The target was Elongin-B, with this sequence: MDVFLMIRRHKTTIFTDAKESSTVFELKRIVEGILKRPPDEQRLYKDDQLLDDGKTLGECGFTSQTARPQAPATVGLAFRADDTFEALCIEPFSSPPELPDVMKPQDSGSSANEQAVQ

The starting binder was a nanobody of 123 residues: QVQLVESGGGLAQAGGSLRLSCAASGRTSSDLFMAWFRQPPGKEREFVAAGSFLYVYEYYADSVKGRFTISRDNAKNTVYLQMNSLKPEDTAVYYCAAMRLPYDAGSPEYDYWGQGTQVTVSS

Residues are numbered sequentially along each chain, without an antibody numbering scheme. The site on the target combined strand residues, including F4, M6, T13, F15 and T74, with loop residues, including D47, P69 to P72 and F93. The nanobody met it with all three CDR loops and a little of its framework. The structures and effects that follow were computed by a structural model and, however plausible, have not been verified by experiment. Each round was compared with the baseline, the best design up to that point.

## Round 1: M99L

The CDR3 swap M99L was predicted to be tolerated, though it was not kept. Methionine had packed against the target's A71, which the shorter, branched leucine only grazed. As the pose shifted, binder P102 lost a backbone hydrogen bond to target R8, while binder Y103 gained contacts with target M6, A71 and P72. These changes may have offset one another.

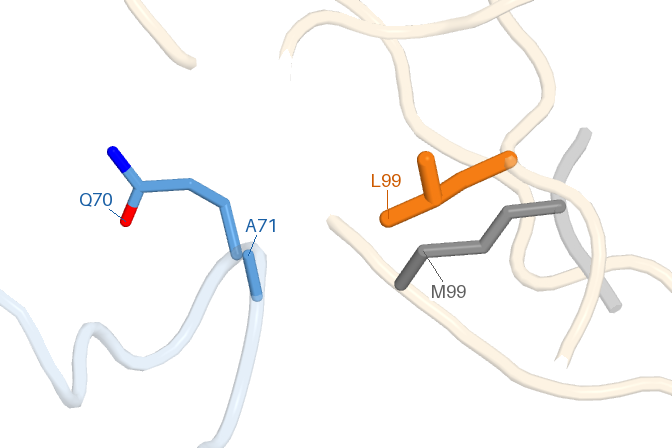
M99L is shown near target Q70 and A71, with the old side chain gray, the new one orange and target residues blue. In every panel, a dashed line is a polar contact in that particular model; the text counts only contacts that most of the models share.

## Round 2: D31R, V56G, G106K

Together, D31R, V56G and G106K came out far behind in the prediction and were discarded. In the baseline, D31 in CDR1 lay against target F93, V56 in CDR2 against Q115, and G106 in CDR3 just reached D47. The variant could not be placed reliably, so the cause remained unclear.

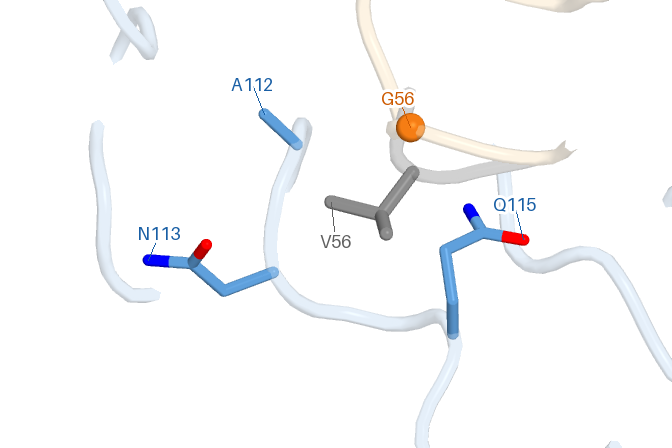
V56G is overlaid on the earlier pose near target A112, N113 and Q115.

## Round 3: V56F, P102E, A105K

The combination of V56F, P102E and A105K was predicted to be harmless but no better, and the baseline stood. Binder position 56 exchanged target Q115 for P105, and E102 lost the bond to target R8. K105 hardly reached target D47 despite their opposite charges. In the shifted pose, binder Y103 took over the packing against D47 and T74 that alanine had supplied, perhaps compensating.

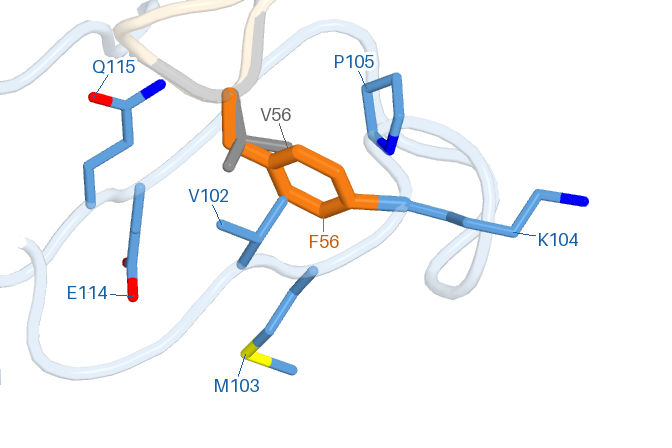
V56F is shown near target P105 and Q115, with the old binder overlaid on the new pose.

## Round 4: S29T

S29T, in CDR1, brought neither a predicted gain nor a loss and was not retained. The pose moved, but neither serine nor threonine touched the target consistently, so the extra methyl group apparently had little to act on.

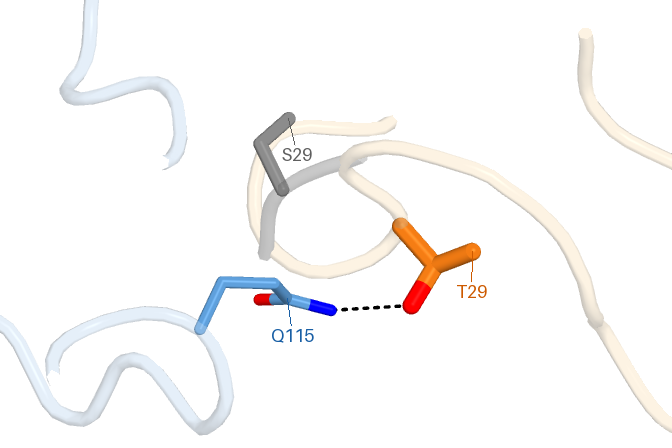
S29T is shown with target Q115, the old binder overlaid on the new pose.

## Round 5: Y57L, D104E

Pairing Y57L in CDR2 with D104E in CDR3 was predicted to be severely damaging, and both were dropped. Y57 had packed against target F15 and Q118 and hydrogen-bonded to the backbone of P69, whereas D104 only brushed target T74. No dependable pose emerged. Leucine lacks both ring and hydroxyl, making it the likelier culprit, although this round could not separate the swaps.

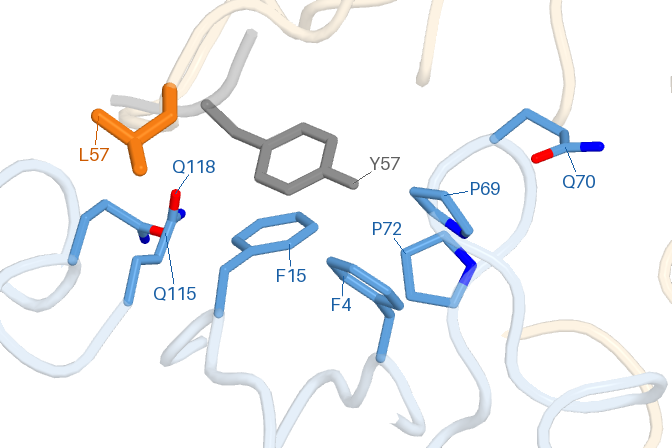
Y57L is overlaid on the earlier pose near target F15, P69 and Q118.

## Round 6: A50V

A50V, in CDR2, came out ahead in the prediction and became the baseline. Alanine had scarcely reached target Q70, but valine packed against it, probably filling a small gap with its two additional methyl groups. The gain came despite a shift that cost binder L101 its contact with target M6, and binder P102 its bond to R8.

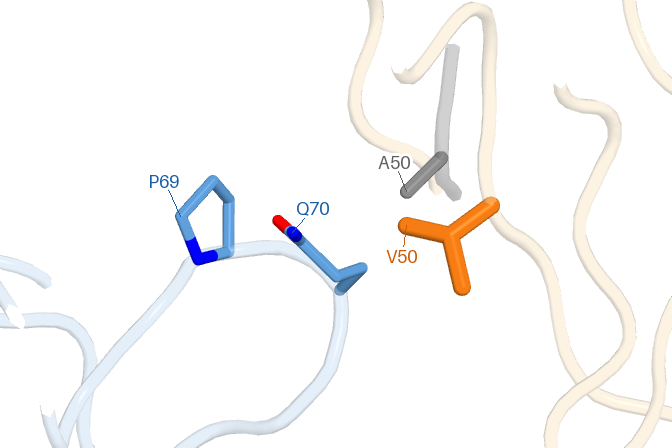
A50V is shown beside target P69 and Q70.

## Round 7: F33S, L54Q, Y103W

A large predicted loss followed F33S, L54Q and Y103W, and none was kept. F33 in CDR1 had rested on target M6, F15 and P72. L54 in CDR2 had skimmed the target's F93 loop, and Y103 in CDR3 had packed on M6 and bonded to the P72 backbone. The variant had no trustworthy pose. Serine would leave a hydrophobic patch uncovered and tryptophan might crowd it, but neither was tested alone.

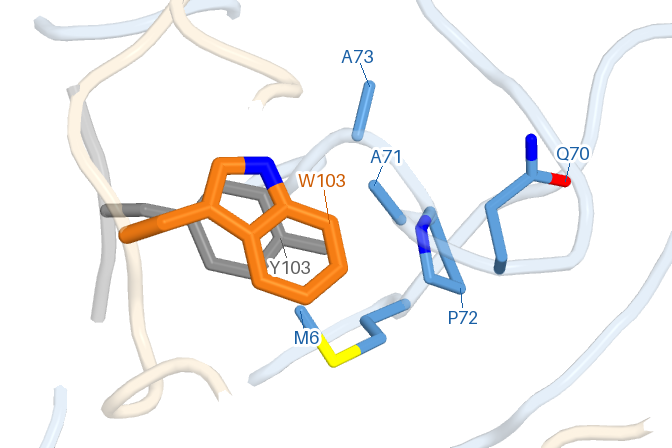
Y103W is overlaid on the earlier pose near target M6, A71 and P72.

## Round 8: L54K, Y103V

L54K with Y103V was computed to be unfavorable, leaving the baseline unchanged. K54 found no lasting partner. V103 packed against target P92, giving up tyrosine's contact with M6 and its bond to the P72 backbone. Binder D31 regained target F93 in the shifted pose, but this seemingly did not make up for the losses.

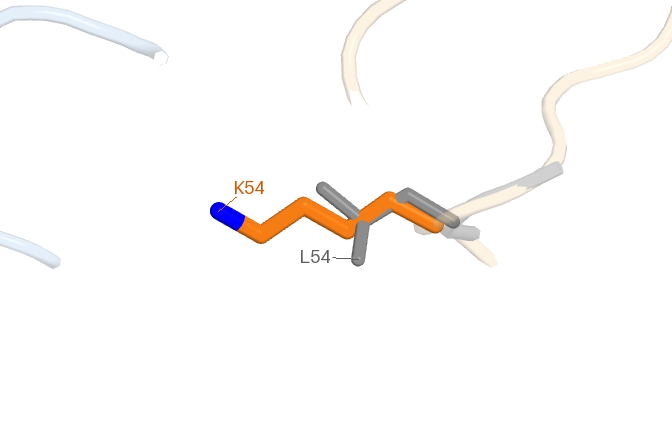
L54K is shown with the old binder overlaid on the new pose and no target residue close enough to draw.

## Round 9: Y57V

On its own, Y57V was predicted to be very harmful and was rejected. Tyrosine had packed against target F15 and P72 while bonding to the P69 backbone. With valine, the model could not settle on a pose, suggesting that a small hydrophobic side chain could not do this double job.

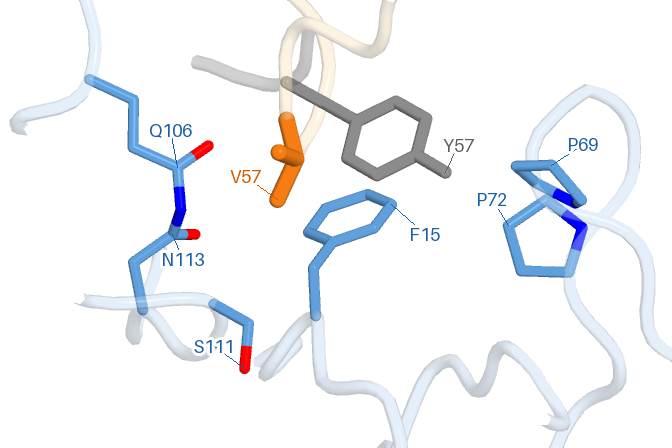
Y57V is overlaid on the earlier pose near target F15, P69 and P72.

## Round 10: V50M, Y110K

V50M and Y110K together fell far behind in the prediction and were set aside. Both original residues had packed against target Q70, and Y110, in CDR3, also bonded to its backbone. No convincing pose remained. Methionine may have been too long for the gap, or lysine a poor substitute for the ring.

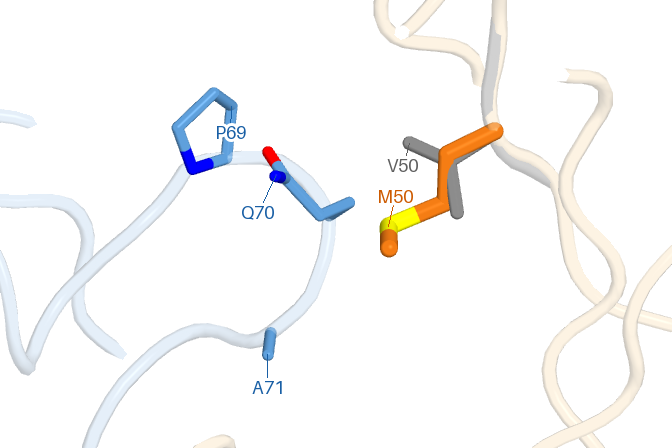
V50M is overlaid on the earlier pose near target P69, Q70 and A71.

## Round 11: F33V, Y57L

The pair F33V and Y57L was computed to be strongly unfavorable and was not adopted. The nanobody took up a different pose, in which V33 kept target F15 but lost M6 and P72. L57 gave up tyrosine's contacts and formed a backbone-to-backbone hydrogen bond with target T13. Removing two rings probably left too little surface to hold the original arrangement.

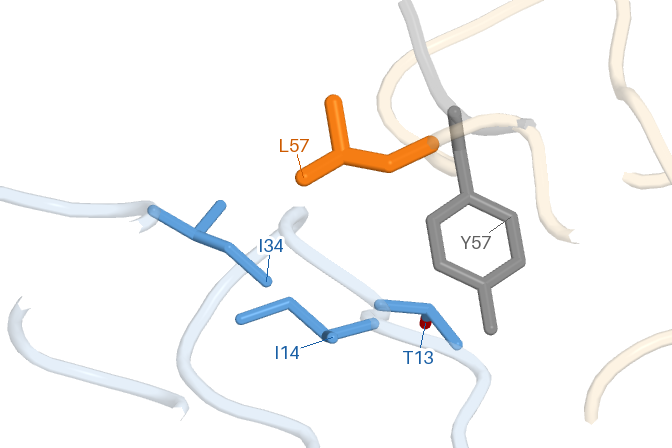
Y57L is shown near target T13, I14 and I34, with the old binder overlaid on the new pose.

## Round 12: L54Y, A105N

L54Y and A105N were predicted to be advantageous, and both entered the baseline. Where leucine had made only glancing contact, Y54 packed against target F93, P96 and P97, good partners for an aromatic ring. A105 had lacked a stable contact, but N105 packed on target T74, bonded to its backbone, and used its own backbone to bond to D47. Binder L101 also recovered target M6 as the pose shifted. Either swap, or both, could have supplied the gain.

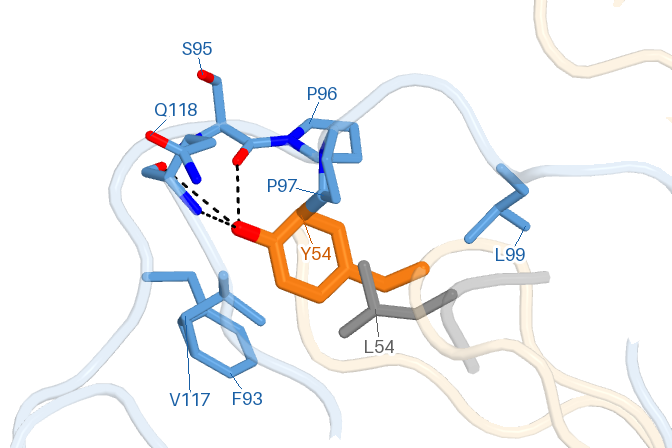
L54Y is shown beside target F93, P96 and P97.

## Round 13: Y57V

Tried on the new baseline, Y57V again gave a large predicted loss and was discarded. Valine still packed against target F15 but could not bond to the P69 backbone. The pose shifted, rearranging the contacts of binder Y55 and pulling binder M99 off target A71. Touching F15 was apparently not enough.

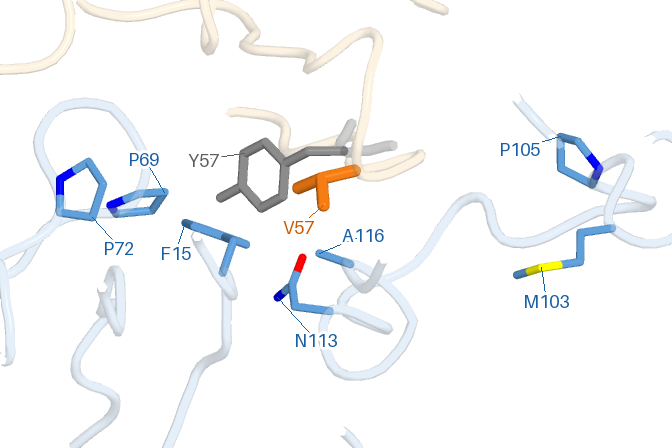
Y57V is shown near target F15, P69 and P72.

## Round 14: Y57M, P102Y

Y57M combined with P102Y was predicted to be highly damaging, so the baseline stayed. Methionine removed the hydroxyl available to target P69, while tyrosine replaced a CDR3 proline whose backbone had bonded to target R8. Losing proline might also have loosened the loop, but without a reliable pose this was conjecture.

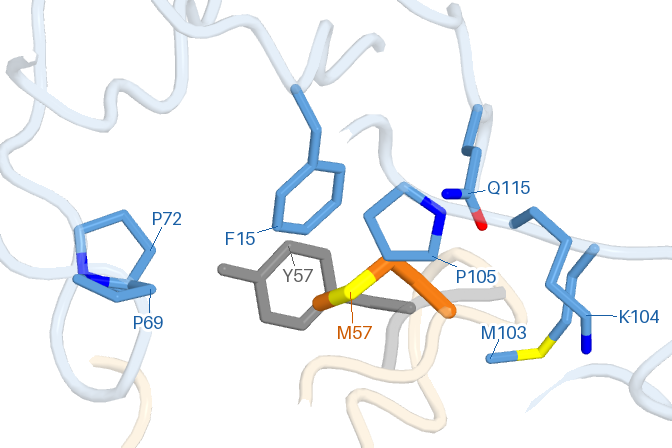
Y57M is overlaid on the earlier pose near target F15, P69 and P72.

## Round 15: D31E, Y55F, M99L

The trio D31E, Y55F and M99L was predicted to be helpful and was carried forward. E31 kept target F93 and, one carbon longer than aspartate, added a hydrogen bond to the S94 backbone. In CDR2, F55 retained packing against target T13, F15 and F93, though it lost the bond to T13 and contacts with Q115 and V117. L99 rested on target A71, as methionine had.

Elsewhere, binder Y103 gained packing on target A71 and P72 and a bond to the P72 backbone, while binder L101 left M6 and binder N105 lost its backbone bond to D47. M99L had been neutral on an earlier baseline, and no single swap could be credited here.

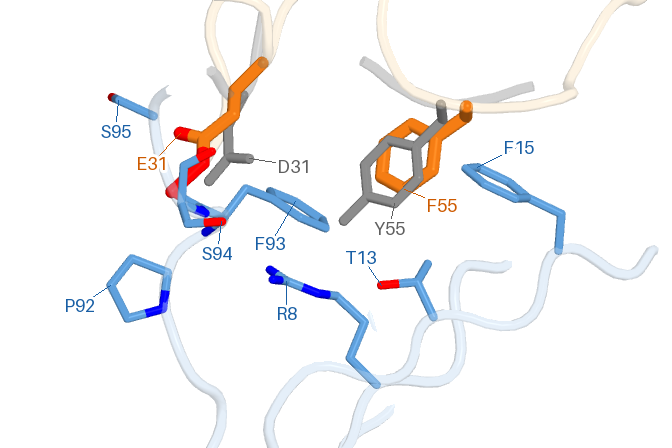
Y55F and D31E are shown near target T13, F15, F93 and S94.

## Round 16: Y57M

Y57M alone came out far behind in the prediction and was dropped. Like valine, methionine touched target F15 but made no bond to P69. In the shifted pose CDR3 gained contacts with target R8 and P92, but binder F55 lost T13 and F93, and binder L99 lost A71. Tyrosine's ring and hydroxyl probably helped to position the wider interface.

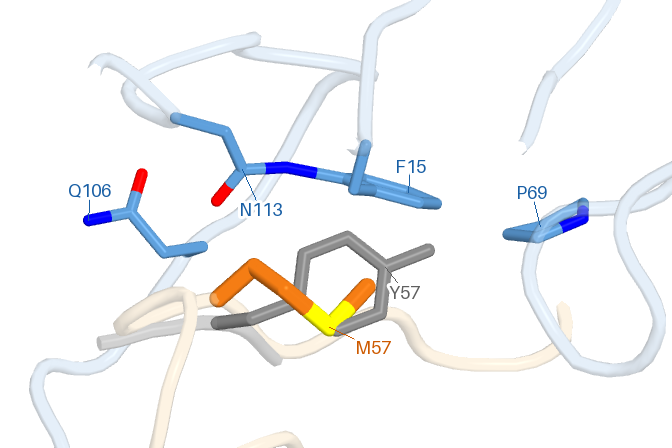
Y57M is shown near target F15 and P69, with the old binder overlaid on the new pose.

## Round 17: Y110W

The swap Y110W was computed to be markedly unfavorable and was not kept. Tryptophan still packed against target Q70, but the pose shifted and the hydrogen bond to that residue's backbone disappeared. The indole can donate a hydrogen bond, though presumably not from where tyrosine held its hydroxyl.

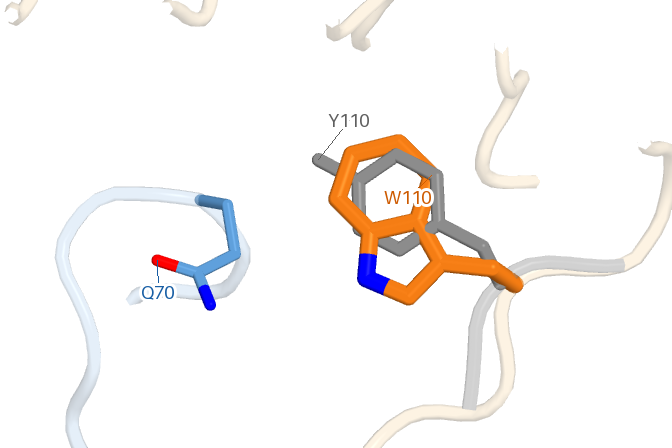
Y110W is shown beside target Q70, with the old binder overlaid on the new pose.

## Round 18: E31K, V50A, F55Y

E31K, V50A and F55Y produced a large predicted loss, and all were rejected. The nanobody bound in a different pose in the model. K31 formed salt bridges with target D2 and D17, A50 no longer packed against Q70, and Y55 kept F93 but exchanged T13 and F15 for M6 and P97. Because A50 and Y55 had both suited the starting pose, the charge reversal was a plausible, unproven cause.

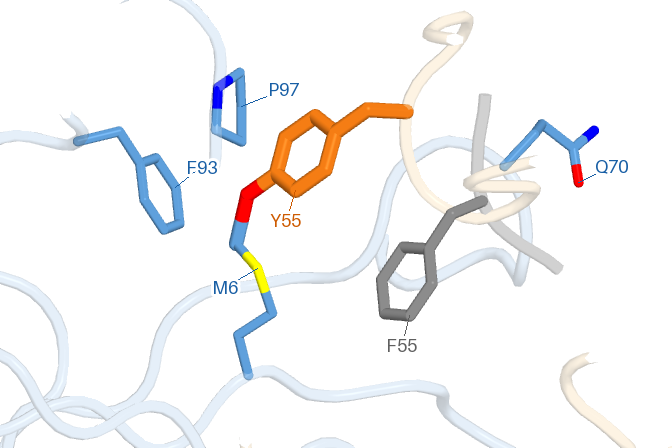
F55Y is shown near target M6, F93 and P97, with the old binder overlaid on the new pose.

## What the predictions favored

The best design, from round 15, carried D31E, A50V, L54Y, Y55F, M99L and A105N. It came out far ahead of the start in the prediction, with a confidently modelled interface and this sequence: QVQLVESGGGLAQAGGSLRLSCAASGRTSSELFMAWFRQPPGKEREFVAVGSFYFVYEYYADSVKGRFTISRDNAKNTVYLQMNSLKPEDTAVYYCAALRLPYDNGSPEYDYWGQGTQVTVSS

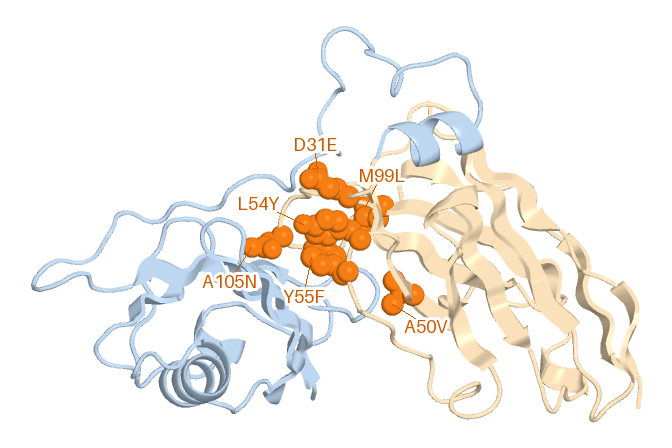
The final complex is shown with the target pale blue, the binder pale orange and side chains that differ from the start as orange spheres.

The predictions favored aromatic cover for the target's hydrophobic surface: binder F33 over M6, F15 and P72, F55 over T13, F15 and F93, Y54 against F93, and Y59 against F4 and P69. Tyrosines at binder positions 57, 103 and 110 combined packing with hydrogen bonds to the target backbone at P69, P72 and Q70, respectively. The evidence was strongest for Y57, where every replacement failed, followed by Y110, where even tryptophan fell far short.

Valine at binder position 50, which joined framework F47 against target Q70, was the only improvement isolated to one swap. Leucine or methionine served at 99, against target A71. Polar side chains reaching the target backbone, E31 to S94 and N105 to T74, belonged to favorable combinations.

The clearest things to avoid were aliphatic residues at binder position 57 and loss of the tyrosine at 110. Smaller residues at 33, replacements at 103 and positive charge at 31 were also suspect, although they appeared only alongside other swaps.